User: How can a binder fit a site where exposed nonpolar side chains sit among charges of both signs? The target is pyridoxal phosphate homeostasis protein from Corynebacterium glutamicum.

Target: MQARIDATLNEHNRPEGSVRLLPVTKFHPVEDIKILQEFGVTAVGENREQEARAKALELPDMDFHMIGQIQSKKANSIARWAAAVHSVDSEKIAEALGRGVALALDRGDRTSDELPCFIQLSLDGDPSRGGTPLSQVTQLADCISDTTHLRFEGLMCVPPLGWGPEKAFSQARDVLSGLEEHFDRSLEFSAGMSGDLVAAIKHGSTIVRVGTEILGNRPLA

Starting minibinder: MSREERRERRRRRLEREKYQFLAELESELLEFARESPKPGEAEKLVNDIIDELFDIFTGIIHR

The two are predicted to dock like this:
Amino acid sequence: MQARIDATLNEHNRPEGSVRLLPVTKFHPVEDIKILQEFGVTAVGENREQEARAKALELPDMDFHMIGQIQSKKANSIARWAAAVHSVDSEKIAEALGRGVALALDRGDRTSDELPCFIQLSLDGDPSRGGTPLSQVTQLADCISDTTHLRFEGLMCVPPLGWGPEKAFSQARDVLSGLEEHFDRSLEFSAGMSGDLVAAIKHGSTIVRVGTEILGNRPLA
Amino acid sequence: MSREERRERRRRRLEREKYQFLAELESELLEFARESPKPGEAEKLVNDIIDELFDIFTGIIHR
């Protein structure tokens, strides 16, 4: 996988190391994550709060990113363990996370005083799938930036059902470029999975989220 | 190998089997949900179902 990423970077004149690989470890036991750690992986993505929390407790030296949808009632728990969140889609969630980080710091459950946050886009406007409508993205980014203990890191994109990845990543990149002008700084772009990572890198992704293919096609027996 | 070590190995093997079953079930249910009349609502229901089964199968206290 890393060699494929490097080849894609060279083909599209992207600097070496401009794209990070984030292994997605959902439904993998902690022993698989220990193997990734032995190979130098420092961060993994998880979809479900309760699964990630249990793993983070067992592996305190691994950075766990919350990439799945966030329920506001779980914000305090996520804030205790998350190294980053890729799925902020409302001001309510952002504000709950900020309060959660403050509480976690006060209790000694967390040492980092900032939580990097990505806004998840809703490119097709389907409210049942989460994500932020394009018309609300700048307002939410300002909310995150103004919330104590949060840092606006960039955007996360999952192509809508029935869209080609080129269309989705191109539109997300355009939104991100507008935000980079708005904040006058570079932002991160969490986009691309195993099946569309080439398209994501072509369109400026800085983080790709890949499944277990780093360990092979299936979990160890 | 001690009796305690054998019990732990069995526990870890069963946990991996439960994870594998949940992953396969999620994949099949999501495939069907995407073909439903309301795929967004169906996918949300599938995710809720898998969350409940995960808690039951792995023994992690829900919330």

Advisor: It has to cover nonpolar surface while giving nearby charges a partner or access to water. The starting design, the initial reference, has no reliable modelled placement. All structures and binding effects here, however believable, are computed rather than measured.

User: What does G40R do in binder helix 2?

Advisor: Predicted affinity is essentially unchanged. Adding a long, positive side chain leaves the placement uncertain, and the reference stays.

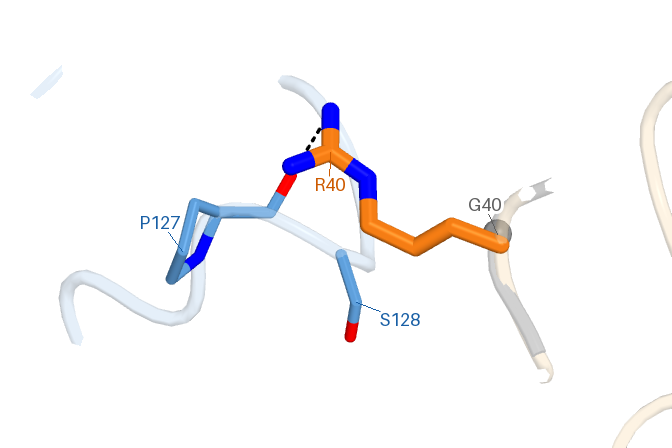
G40R near target Pro127 and Ser128, with the old binder overlaid on the new pose; old side chains are gray, new ones orange and target residues blue. These views use one predicted model apiece and draw its polar contacts as dashes; only those that persist from model to model count as bonds in the text.

User: And R16F in helix 1 with I50D in helix 2?

Advisor: The pair ranks lower and is dropped. One mutation removes a charge and the other introduces one, but no dependable contacts explain the result.

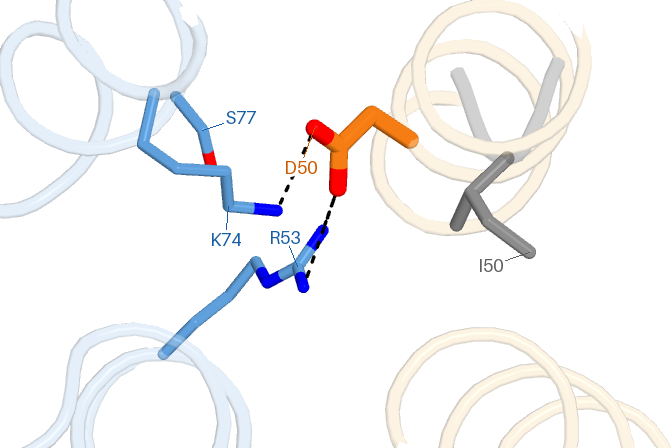
I50D in overlay, with target Arg53, Lys74 and Ser77.

User: What about P39F and I60A, both in helix 2?

Advisor: The ranking holds level, so neither is kept. Binder Phe39 now has a discernible partner, target Leu161, while Ala60 has no consistent one.

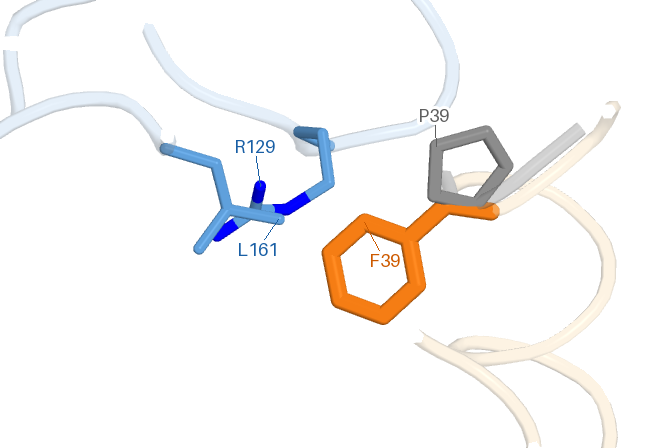
P39F with target Arg129 and Leu161.

User: Does R63A, at the binder's tail, matter?

Advisor: Predicted affinity hardly moves. The binding geometry is unresolved with or without this positive side chain, and Arg63 stays.

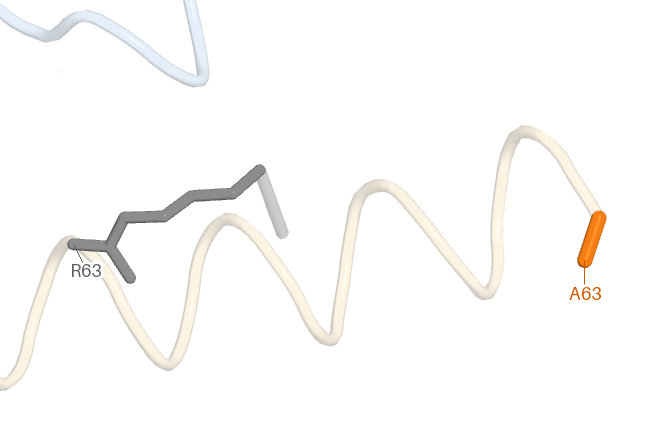
R63A in overlay, with no target residue near enough to draw.

User: How do R12G and A23H fare in helix 1?

Advisor: Predicted affinity falls, and both are discarded. Glycine can loosen a helix and histidine needs more room than alanine, but without a trustworthy placement these are guesses.

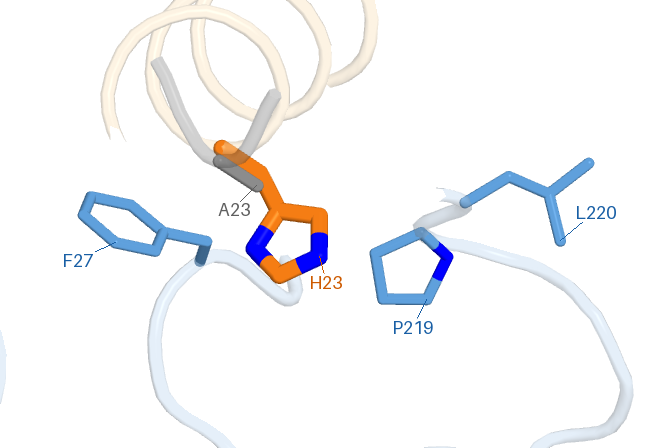
A23H with target Phe27, Pro219 and Leu220.

User: What happens with Y19M in the same helix?

Advisor: The design is less likely to bind, by the model, so Tyr19 remains. Its ring or hydroxyl may matter, though neither structure is certain enough to show how.

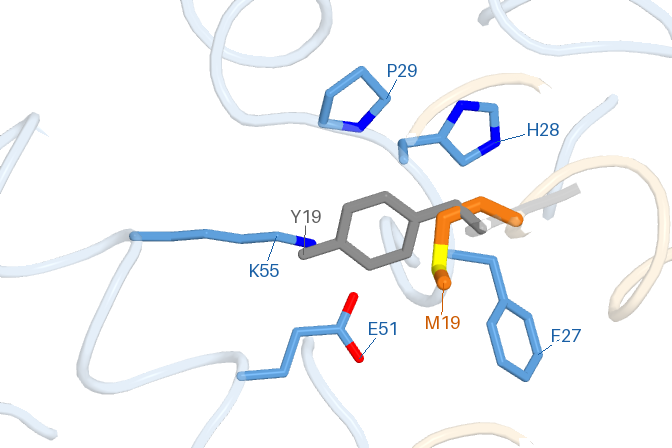
Y19M with target Phe27, His28 and Pro29.

User: And F54Y in helix 2?

Advisor: Predicted affinity rises slightly, making this the reference. The previously unsettled binder now rests Tyr54 against target Gln50 and Glu51. The added hydroxyl plausibly suits these polar neighbours, although no hydrogen bond from it is evident.

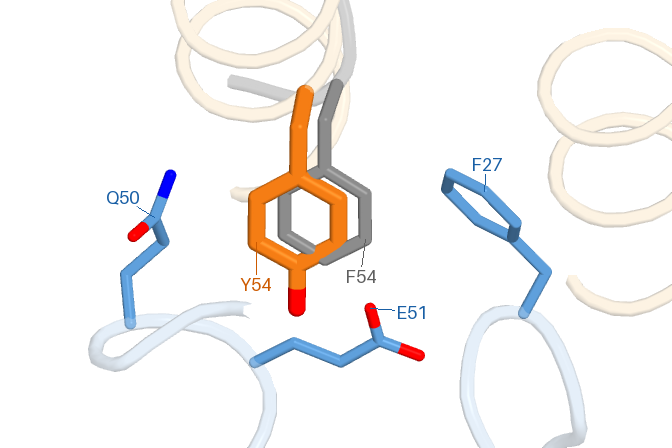
F54Y with target Phe27, Gln50 and Glu51.

User: What does K38N do in the binder's connecting loop?

Advisor: It ranks about the same and is not kept. Neither side chain consistently reaches the target. Elsewhere, binder Gln20 gains a hydrogen bond to target Asn217 and binder Asp55 loses one to target Gln50, among shifts with no net benefit.

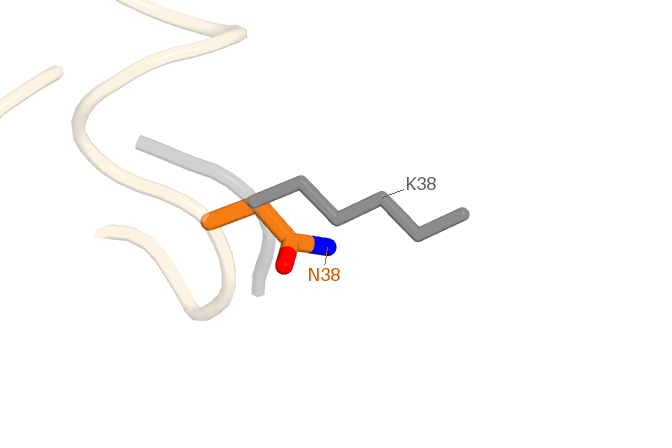
K38N, with no target residue within drawing range.

User: Suppose Y19M comes with H62M in helix 2?

Advisor: Predicted affinity is probably lower, and the reference stands. Binder Tyr19 lies against target Phe27, His28 and Pro29, and binder His62 against target Ala54; with the methionines, placement becomes unreliable. The earlier Y19M step makes losing tyrosine the likelier cause.

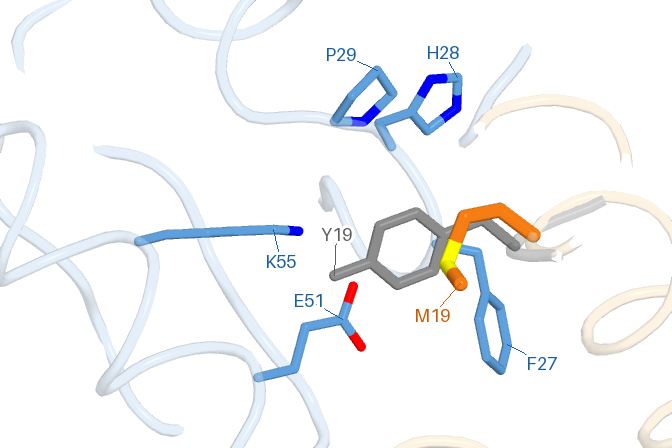
Y19M beside target Phe27, His28, Pro29 and Glu51.

User: What about L22Q in helix 1 with E43Q in helix 2?

Advisor: This step ranks lower and is set aside. In the reference, binder Leu22 touches target Phe27 and binder Glu43 forms a salt bridge with target Arg129. The variant has no clear placement, perhaps because glutamine is too polar for one role and lacks the charge for the other.

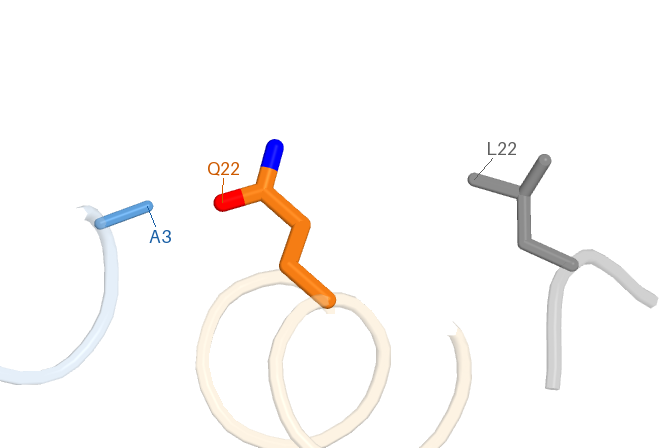
L22Q in overlay, with target Ala3.

User: And K18M with A23S, both in helix 1?

Advisor: Predicted affinity is higher, and both enter the reference. Binder position 18 has no regular target partner either way, and Ser23 meets target Phe27 as alanine does. Elsewhere, binder Asn47 gains hydrogen bonds to target Arg48, binder Arg16 reaches target Leu220, and binder Glu8 and Glu15 no longer sit near negative target Glu31. A subtle repositioning may explain the gain, but neither mutation can be credited alone.

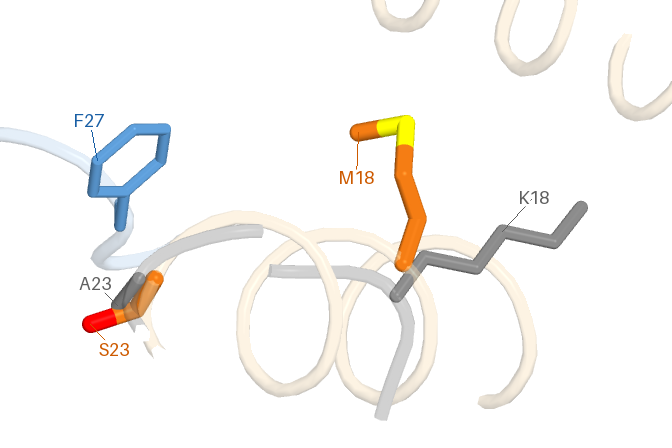
A23S and K18M, with target Phe27.

User: What if S23A restores that alanine, alongside N47D in helix 2?

Advisor: Predicted affinity is comparable, so Ser23 and Asn47 stay. Binder Ala23 touches target Arg218 as well as Phe27. Target Arg48 loses its hydrogen bonds to binder position 47 and its salt bridge to binder Glu26, but meets binder Tyr54, so the changes may offset each other.

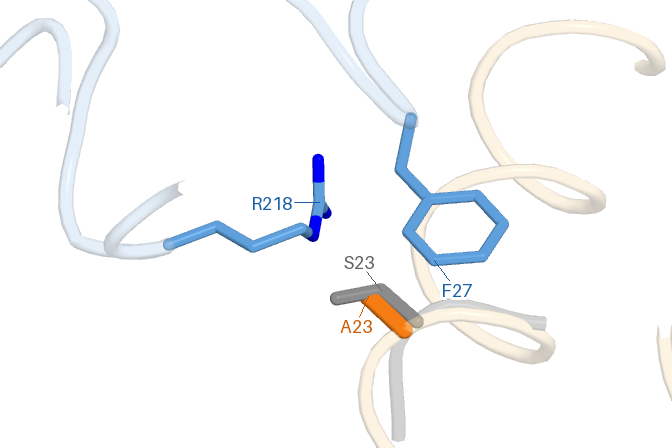
S23A with target Phe27 and Arg218.

User: How about E26Y in helix 1 and D51T in helix 2?

Advisor: Predicted affinity falls sharply, and neither is retained. In the reference, binder Glu26 pairs with target Lys26 and Arg48 and touches Phe27, while binder Asp51 also pairs with Arg48. The neutral replacements leave no dependable placement, suggesting that this positive patch needs negative partners.

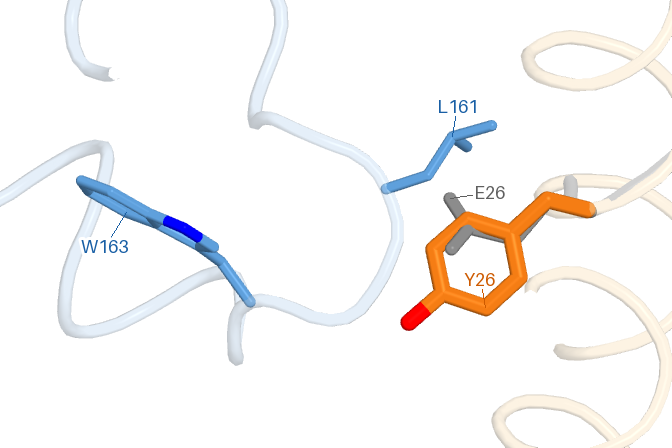
E26Y in overlay, with target Leu161 and Trp163.

User: What follows from R12K in helix 1 with D55P in helix 2?

Advisor: The design ranks higher and becomes the reference. Binder Lys12 preserves arginine's salt bridge to target Glu31, and Pro55 sits against target Gln50, which Asp55 only grazes. Binder Pro39 also gains contact with target Leu161, although binder Glu15 again approaches target Glu31 and a backbone hydrogen bond between binder Asn47 and target Arg48 disappears. Proline often disrupts helices, but closer packing may compensate here; the two mutations' effects are not separated.

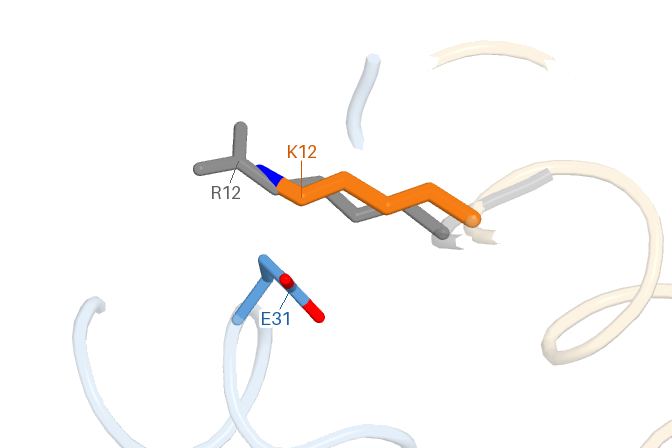
R12K with target Glu31.

User: And P39W with E41L, early in helix 2?

Advisor: By the model, this variant is less likely to bind, so it is dropped. Binder Trp39 keeps proline's contact with target Leu161 and adds Arg129, while Leu41, like glutamate, only skims target Ser128. These contacts do not explain the decline.

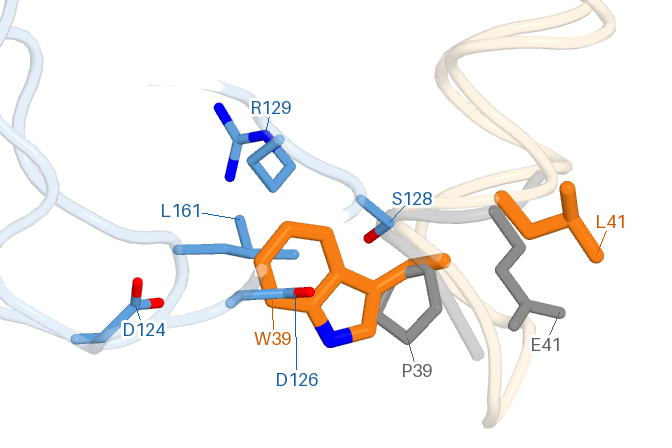
P39W and E41L, with target Ser128, Arg129 and Leu161.

User: What does L22V do in helix 1?

Advisor: Predicted affinity is far lower, and Leu22 stays. Valine still touches target Phe27, but binder Tyr19 loses target Glu51 and binder Asn47 loses its hydrogen bond to target Arg48. Shorter and less suited to helices, valine may alter how the binder sits.

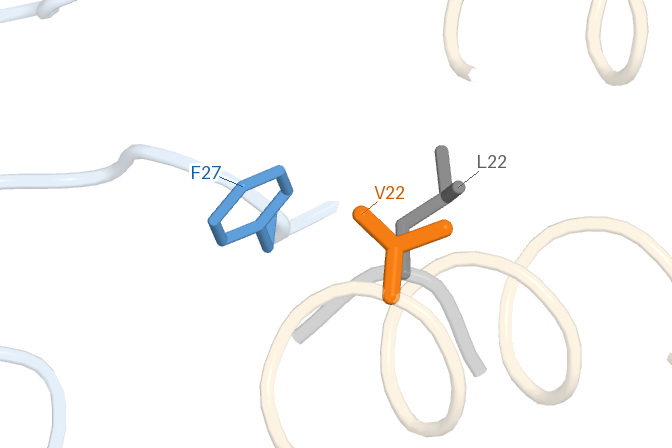
L22V with target Phe27.

User: What about Y19N and Y54T, one in each helix?

Advisor: They rank far lower, leaving the reference in place. Binder Tyr19 covers target Phe27, His28, Pro29 and Glu51, while binder Tyr54 meets target Gln50 and Glu51. Placement becomes uncertain, presumably because small polar side chains cannot replace those broad rings.

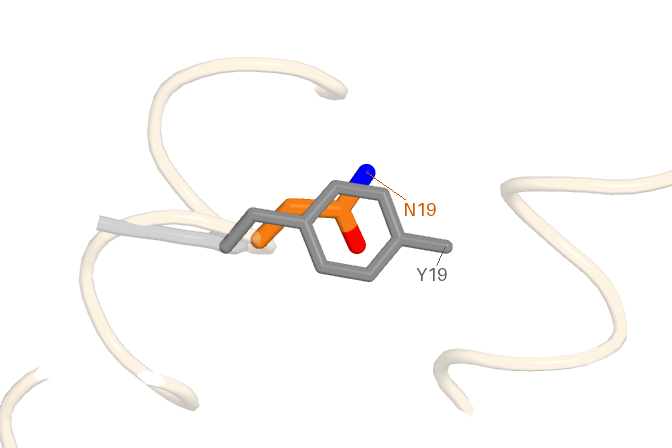
Y19N in overlay, with no target residue close enough to show.

User: And E15I with R16N in helix 1?

Advisor: Predicted affinity falls, so neither carries forward. Binder Ile15 removes a negative charge near target Glu31 but finds no lasting partner. Binder Arg16 forms a salt bridge with target Asp32, hydrogen-bonds to the Leu220 backbone and touches Pro29 and Pro219, whereas Asn16 merely brushes target Pro29, Arg218 and Pro219. Binder Glu43 also loses its bridge to target Arg129. These losses may outweigh any relief from repulsion.

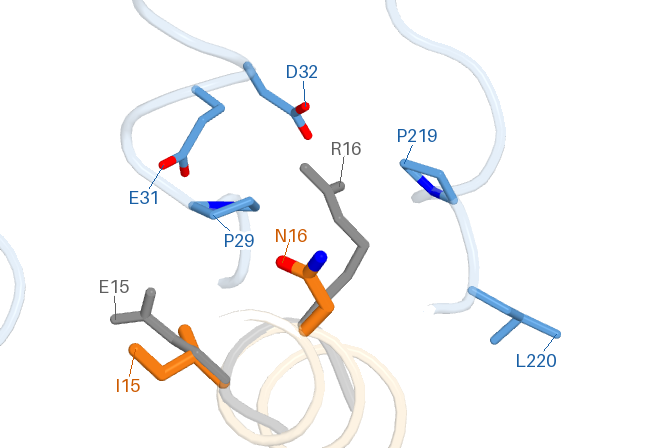
R16N and E15I, with target Pro29, Glu31, Asp32, Pro219 and Leu220.

User: Which design comes out best, and what does this target want?

Advisor: The design carrying R12K, K18M, A23S, F54Y and D55P ranks far higher than the start, with moderate confidence in its predicted interface.

Final sequence: MSREERRERRRKRLEREMYQFLSELESELLEFARESPKPGEAEKLVNDIIDELYPIFTGIIHR

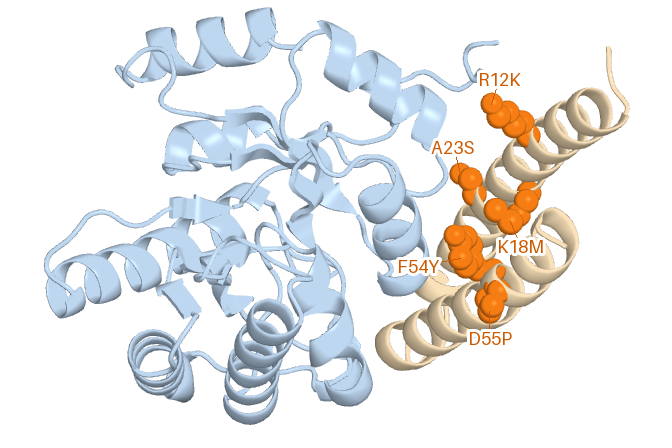
The final complex, with the target pale blue, the binder pale orange and side chains that differ from the start as orange spheres.

The predictions favor covering target Phe27 and its neighbours with binder Tyr19, Leu22 and Ile50, alongside a small residue at 23, and placing binder Tyr54 against target Gln50 and Glu51. Single mutations support tyrosine at 19, leucine at 22 and, slightly, tyrosine at 54.

Around that patch, they favor complementary charges: binder Glu26 and Asp51 for target Lys26 and Arg48, binder Glu43 for target Arg129, and binder Lys12 and Arg16 for target Glu31 and Asp32. This evidence comes from paired mutations, so individual contributions are less certain.

They argue against shortening binder Leu22, replacing the interface tyrosines with smaller residues, neutralizing the salt bridges, or assuming that a bulkier side chain helps just because it touches more of the target.